Biochemist: How does a binder cover exposed hydrophobic side chains while satisfying the charges and backbone groups around them? That is the problem at this site on a glycosyl hydrolase family 36 C-terminal domain-containing protein from a Pseudomonadota bacterium.

The target sequence, possibly a single domain, is: MGSEVVIESRDKRVILYHPAYVPLTGSLVANGVKAVFAINHRSTKRRWLHYSGIPSNVSGYPVLKSSTLKSVTFMTRNIETGTVHIRRNDEKADIYTMNLNNENIRTENGLNIFLDAGDDLKVFTETSSGFDYPIAVLEIYELQD

The starting minibinder, of 63 residues, is: QSALERIERLNQEMDAVMAEMAKVGGKDSPAYKKLKKKARSINARMNELSIEYAAEEAKKKAQ

In silico complex, binder last:
């Protein structure tokens, strides 16, 4: 797995991984990985956010090793009321549900949600009128052996 | 018990389940699959409590 850093900007996934570049980053397991879901416009009332430029219901963040989801941050550029649904694979139930009530940013730390290797993480949003340029950041820590 | 106290207890159960999963190894084994199902059940209960907590918070803001 290594210490891959994924930075999402404008529907682009930047992944820099090579054993020579990252073998000293065992501490990244301790620091976690940040999976970023976003769109570069105002959402519809119901919208799958994109991972690496692809709607996350089509292709989301692939969990590489058994891990724990530790935090979720959601930001939008407008004050809005709505729900952010974190899902995996083709499951209809949320693994985590975040509610915004007249807010533009919300962070929940201290989560302890098990993620199995091969899980495909996705983010679905619901809102009364739309989220402007929404972004969700999921902090994921690989489990130690 | 408060929702936060119930969530903390579920976190401790999750830690124990994940520690056992690490010992079992092979992700296709019946033992691993059983622990995975338990971990997902704990996760679902924690999410239900989080939704309840958010609903109570929203009521306070509406008052």
């Amino acid at each position: 797995m290594g210490s891959e850093v994924v930075i999402e900007s404008r529907d682009k996934r930047v992944i820099l991984y090579h054993p020579a570049y990252v073998p000293l980053t065992g501490s990244l397991v301790a620091n976690g990985v940040k999976a970023v879901f976003a769109i570069n416009h105002r959402s519809t009332k119901r919208r799958w956010l994109h991972y690496s430029g692809i709607p996350s219901n089509v292709s989301g963040y692939p969990v590489l090793k058994s891990s724990t989801l530790k935090s979720v941050t959601f930001m939008t550029r407008n004050i809005e009321t709505g729900t952010v649904h974190i899902r995996r694979n083709d499951e209809k139930a949320d693994i985590y549900t975040m509610n915004l009530n007249n807010e533009n940013i919300r962070t929940e730390n201290g989560l302890n949600i098990f993620l199995d290797a091969g899980d495909d993480l996705k983010v679905f949003t619901e809102t009364s009128s739309g989220f402007d340029y929404p972004i969700a950041v999921l902090e994921i820590y690989e489990l130690q052996d | 018990q408060s929702a936060l106290e119930r969530i903390e207890r579920l976190n401790q159960e999750m830690d124990a389940v994940m520690a056992e999963m690490a010992k079992v190894g092979g992700k296709d084994s019946p033992a691993y699959k059983k622990l995975k199902k338990k971990a997902r059940s704990i996760n679902a209960r924690m999410n239900e409590l989080s939704i309840e907590y958010a609903a109570e918070e929203a009521k306070k803001k509406a008052q």

Structural biologist: Two binder helices lie across target strands and loops, covering the target's I113 and F114, with its R88, D116 and D119 nearby. All structures and binding effects here are computed, and none has been tested experimentally. Each trial is compared with the parent, the best design so far.

Biochemist: What does the binder replacement R40Y do?

Structural biologist: It is predicted to improve binding and is carried forward. On helix 2, R40 forms salt bridges with target E91 and D119 but lies against the like-charged R88. Tyrosine gives up those bridges, hydrogen-bonds to D119 and rests against R88 and F114. Relief of repulsion and added aromatic contact probably both help.

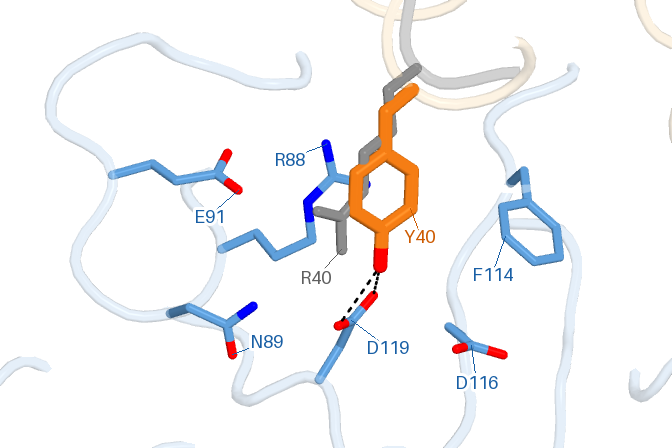
R40Y near target R88, E91, F114 and D119, with the old side chain gray, the new one orange and target residues blue. Only one of the repeated predictions is pictured each time, with dashes for its possible hydrogen bonds; only those that persist from model to model count as bonds in the text.

Biochemist: And K36I+N47F, on the same helix?

Structural biologist: The pair is predicted to be strongly deleterious, so the parent stays. K36 forms a salt bridge with target D116, while N47 hydrogen-bonds to target T97 and the D94 backbone. Neither new side chain can make those bonds. The variant cannot be placed reliably, however, and neither replacement can be blamed alone.

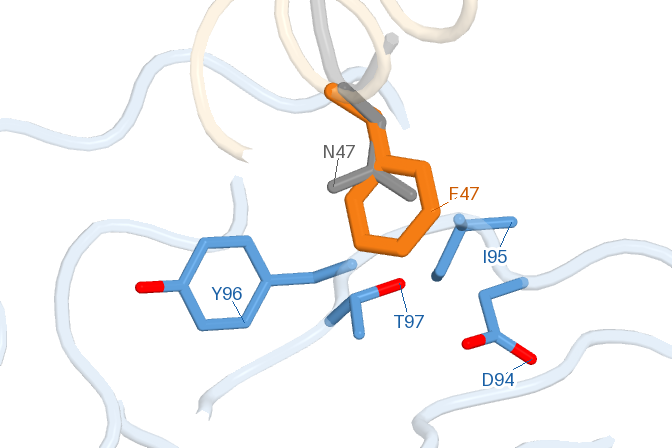
N47F laid onto the parent's pose, beside target D94, I95, Y96 and T97.

Biochemist: How does S50R fare?

Structural biologist: It is predicted to be beneficial and joins the parent. The serine, on helix 2, has no stable partner, whereas arginine reaches target Y96, suggesting that length is useful here. Other contacts shift too: binder M18 gains target S67 and T68, and binder A22 gains L143, while binder N47 loses several interactions.

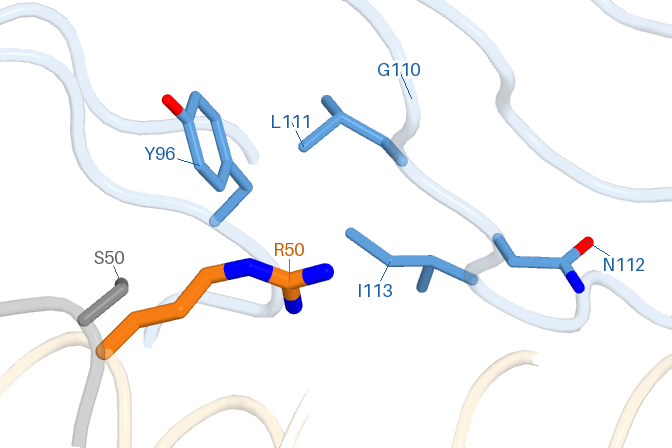
S50R with target Y96, L111 and N112.

Biochemist: What about N11H+R50I?

Structural biologist: Together they are predicted to impair binding severely, and both are dropped. In the parent, N11 on helix 1 hydrogen-bonds to target G110 and N112, and R50 lies against target Y96. The variant has no dependable binding arrangement, so its contacts cannot tell us which change matters.

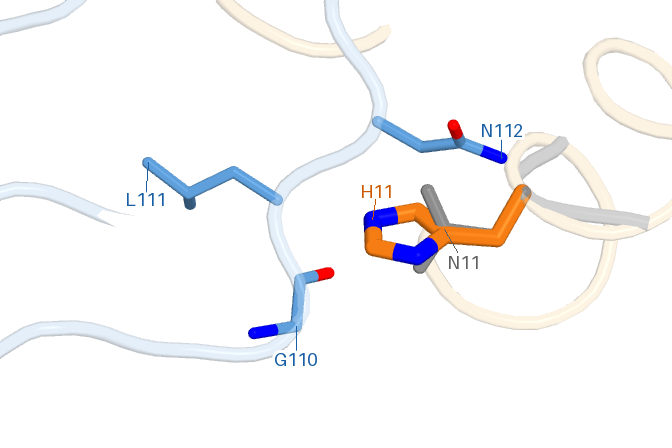
N11H laid onto the parent's pose, near target G110, L111 and N112.

Biochemist: What happens with M18E, on helix 1?

Structural biologist: It is predicted to be deleterious, so methionine stays. M18 spreads over target S67, T68, F114 and L143. Glutamate keeps L143 and hydrogen-bonds to T68 but leaves S67 and F114. That bond probably cannot repay the lost packing and the cost of putting a charge beside hydrophobic groups.

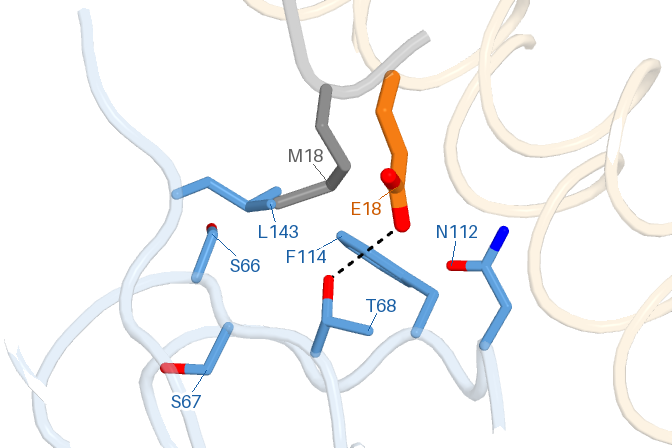
M18E among target S67, T68, F114 and L143.

Biochemist: And N43Q, on helix 2?

Structural biologist: This is predicted to impair binding greatly and is discarded. N43 fits against target I113 and F114 and hydrogen-bonds to the F114 backbone. Glutamine retains only the I113 contact, so its extra methylene may push the amide out of position.

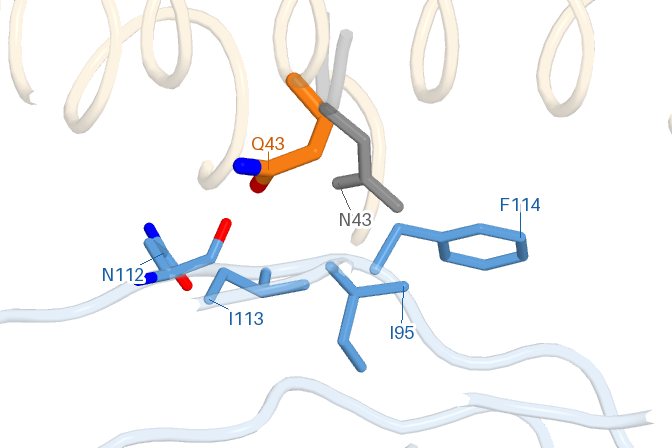
N43Q beside target I113 and F114.

Biochemist: What comes of M21L+A22L, on helix 1?

Structural biologist: The combination is predicted to improve binding, and both leucines enter the parent. Position 21 still meets target F114, and position 22 still meets target L143. Elsewhere, binder Y32 and N47 gain packing while M18 loses some. The leucines may fit this hydrophobic surface more closely, but the trial does not separate their contributions.

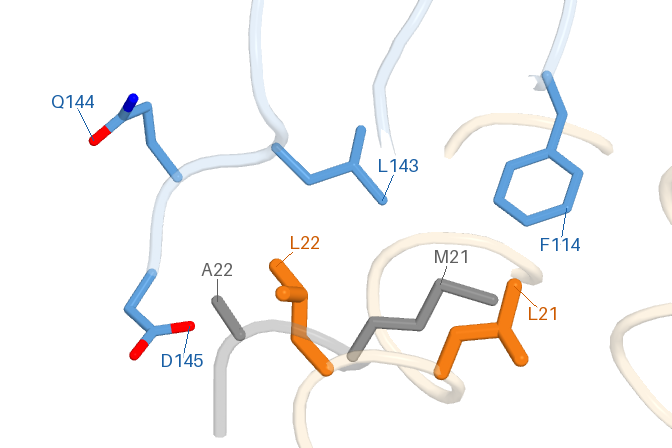
M21L+A22L with target F114 and L143.

Biochemist: What does K27R do in the binder's loop?

Structural biologist: It is predicted to be neutral, and lysine stays. Both side chains form a salt bridge with target D116. Arginine adds a hydrogen bond to the target's A117 backbone without evident benefit, so the shared positive charge may be enough.

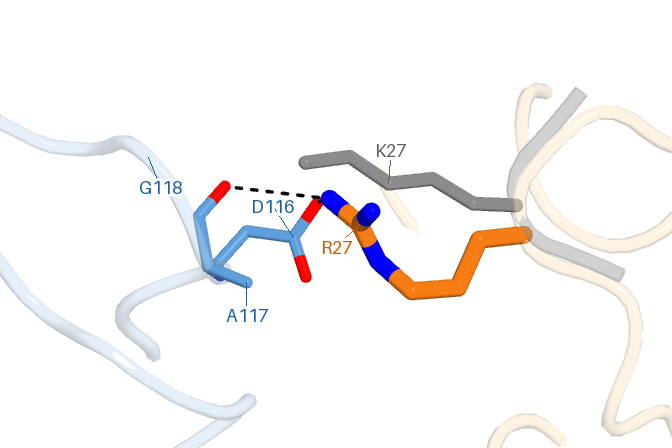
K27R near target D116, A117 and G118.

Biochemist: And S41A?

Structural biologist: Predicted binding is essentially unchanged, so the parent keeps serine. Neither residue at this helix 2 position makes lasting contact with the target, which probably explains the indifference.

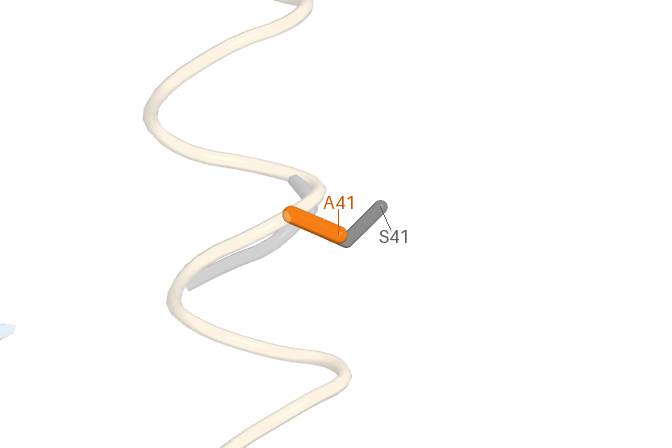
S41A, with no target residue close enough to be drawn.

Biochemist: How about M14H, on helix 1?

Structural biologist: It is predicted to be highly deleterious and is not kept. M14 rests on target F114. Histidine also touches F114, adds N112 and I113, and hydrogen-bonds to the N112 backbone, while binder N43 loses its packing against F114. The added contacts do not explain the result, though burying a polar ring or disturbing N43 might.

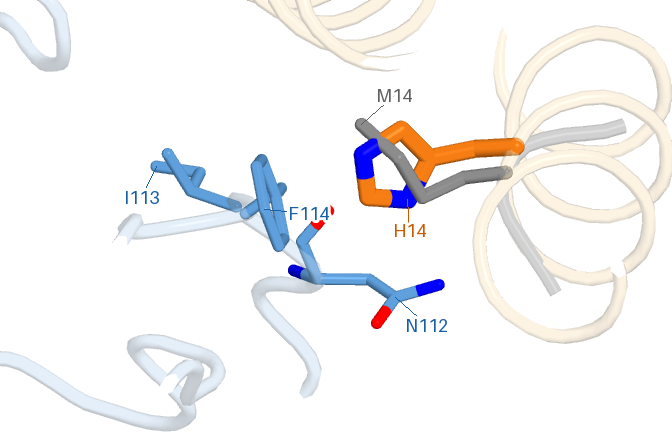
M14H beside target N112, I113 and F114.

Biochemist: What is the effect of N43D?

Structural biologist: Aspartate is predicted to impair binding sharply, leaving the parent as it is. The local contacts with target I113 and F114 persist, including the backbone hydrogen bond, but binder Y40 loses its bond to target D119, and binder N47 its packing against I95 and Y96. A plausible cause is the cost of stripping water from a carboxylate.

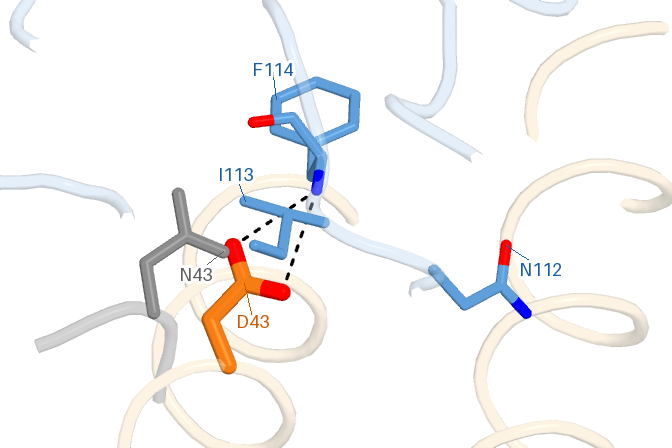
N43D with target N112, I113 and F114.

Biochemist: And N11D?

Structural biologist: That replacement is predicted to be neutral and is not adopted. Aspartate preserves the backbone hydrogen bond with target N112 and adds further bonding and packing there, while binder R50 gains a bond to the target's L111 backbone. Position 11 evidently tolerates a negative charge better than position 43 does.

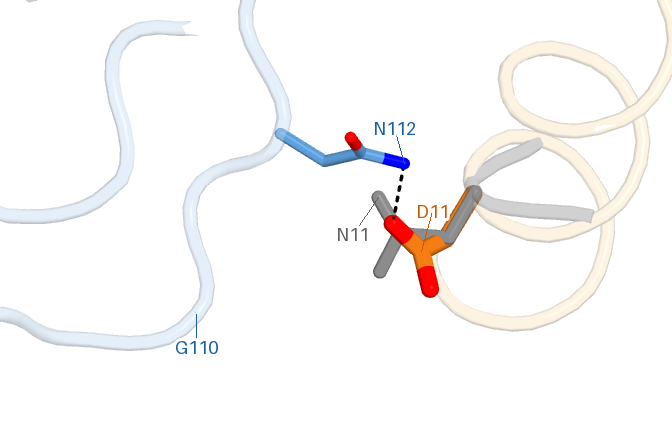
N11D near target G110 and N112.

Biochemist: What about M46R, on helix 2?

Structural biologist: It is predicted to be deleterious, and M46 remains. Methionine lies against target N112, whereas arginine hydrogen-bonds to the backbone of L111 and N112. Binder R50, which in this parent leans on L111, loses that contact. Arginines a helical turn apart may compete for space or repel each other.

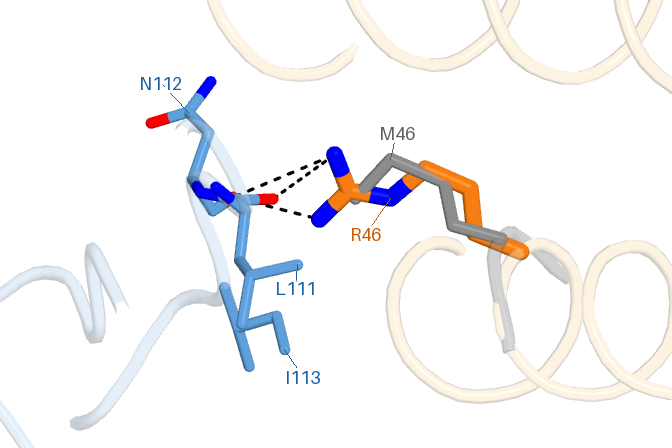
M46R beside target L111, N112 and I113.

Biochemist: How does Y40W turn out?

Structural biologist: Tryptophan is predicted to be strongly deleterious, so tyrosine stays. It still touches target R88 and F114, but meets D119 without the hydrogen bond. Binder K27 and Y32 also lose their hold on target D116, suggesting that the larger ring unsettles the neighboring polar network.

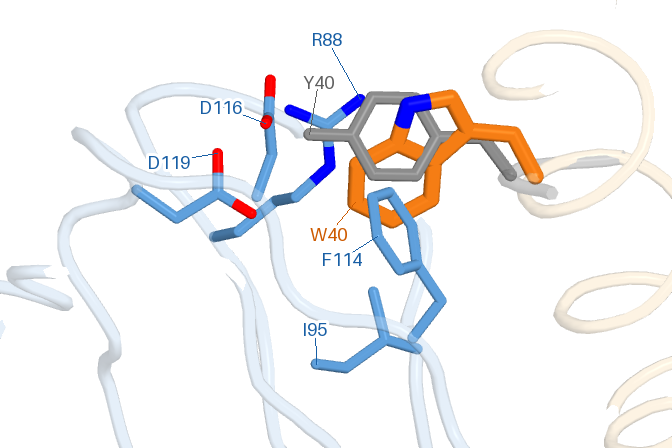
Y40W among target R88, F114, D116 and D119.

Biochemist: And L21W?

Structural biologist: It is predicted to impair binding severely and is set aside. Leucine contacts target F114, while tryptophan also reaches S66, D116 and L143. The binder shifts on the target, and its K27 loses the salt bridge to D116. The ring seems too bulky for the parent's arrangement.

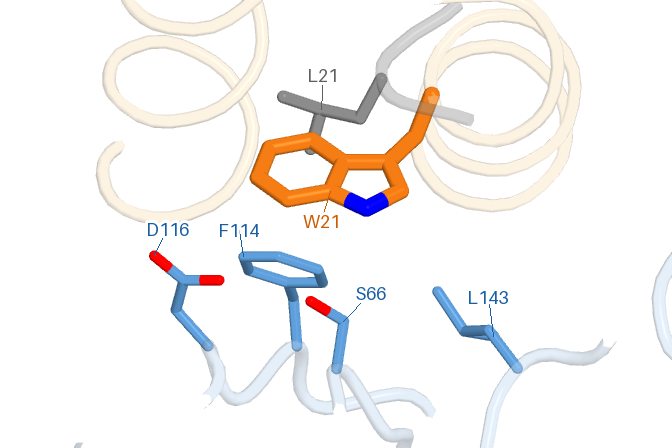
L21W with target S66, F114, D116 and L143.

Biochemist: What does N43L do?

Structural biologist: It is predicted to be highly deleterious, so asparagine is retained. Leucine's side chain cannot reproduce the hydrogen bond to the target's F114 backbone, and it may fit poorly beside I113. With no trustworthy placement for the variant, that remains conjecture.

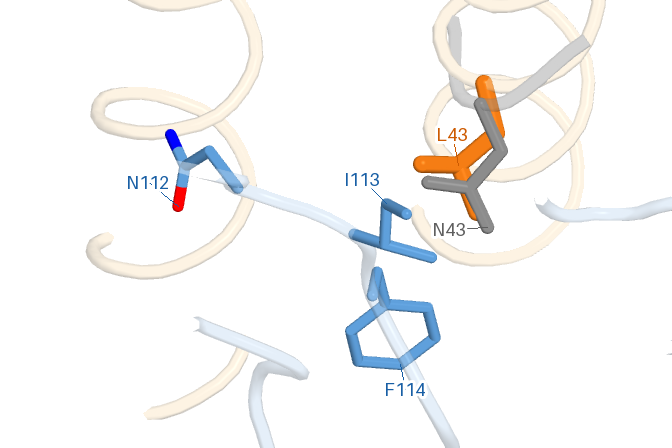
N43L laid onto the parent's pose, beside target N112, I113 and F114.

Biochemist: How about L22S?

Structural biologist: Serine is predicted to impair binding, and leucine stays. L22 sits against target L143, which serine only grazes. Binder N47 also loses contacts along the target's I95 to T97 strand. This suggests that hydrophobic reach at position 22 helps in its own right, while leaving the value of M21L open.

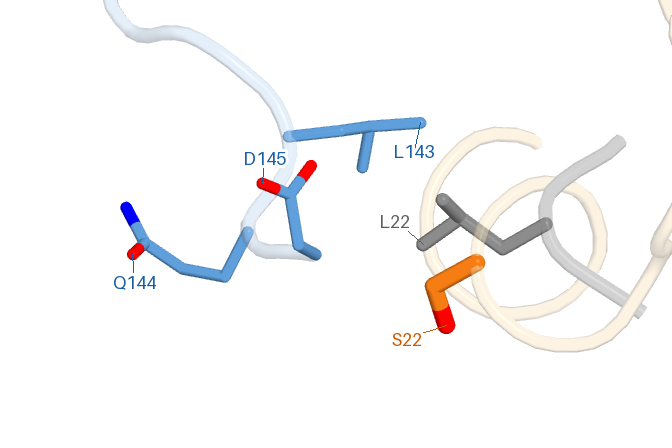
L22S near target L143, Q144 and D145.

Biochemist: And N43V?

Structural biologist: Valine is predicted to be neutral, and the parent is unchanged. It lacks asparagine's hydrogen bond to the target's F114 backbone, but keeps the packing against I113 and F114 and adds I95. That bond is therefore apparently dispensable when a compact, uncharged side chain fits well. Glutamine and leucine may be too large, while aspartate brings a charge.

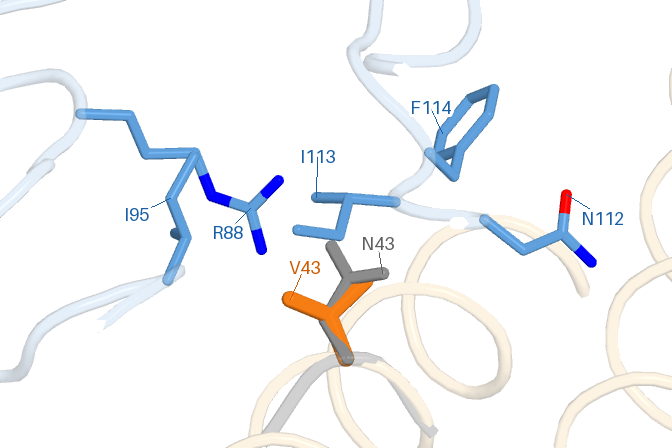
N43V among target I95, I113 and F114.

Biochemist: Which design comes out best overall?

Structural biologist: The one carrying M21L+A22L+R40Y+S50R, which is predicted to bind far better than the starting design and has a confidently modeled interface.

Its sequence is: QSALERIERLNQEMDAVMAELLKVGGKDSPAYKKLKKKAYSINARMNELRIEYAAEEAKKKAQ

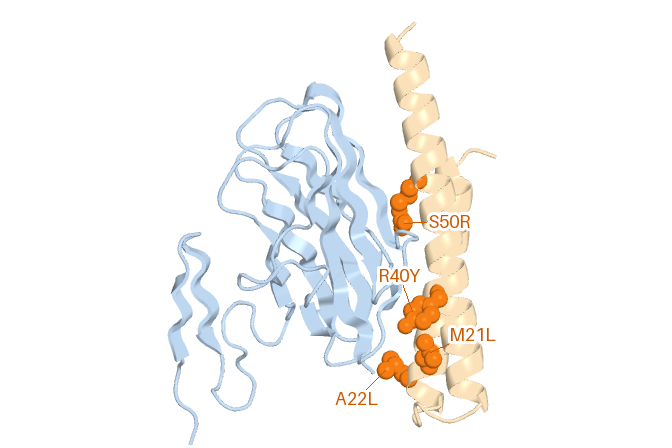
The final complex, with the target pale blue, the binder pale orange and the side chains of M21L+A22L+R40Y+S50R as orange spheres.

Biochemist: What does this target want from a binder, then?

Structural biologist: The predictions favor a closely fitted nonpolar cover for target F114 and L143, supplied by binder M14, M18, L21, L22 and A39. At binder position 40 they favor tyrosine, which combines packing with a hydrogen bond to target D119. Position 43 suits a compact, uncharged asparagine or valine, and position 50 an arginine long enough to reach target Y96 or L111.

Around that center, the favored design keeps binder K27, Y32 and K36 on target D116, binder N11 and D15 on N112, and binder N47 on T97, although their individual contributions are not isolated. The predictions argue against histidine at 14, glutamate at 18, serine at 22, arginine at 46, tryptophan at 21 or 40, and extra bulk or negative charge at 43. They favor side chains that fit and leave neighboring interactions intact over those that simply add contacts.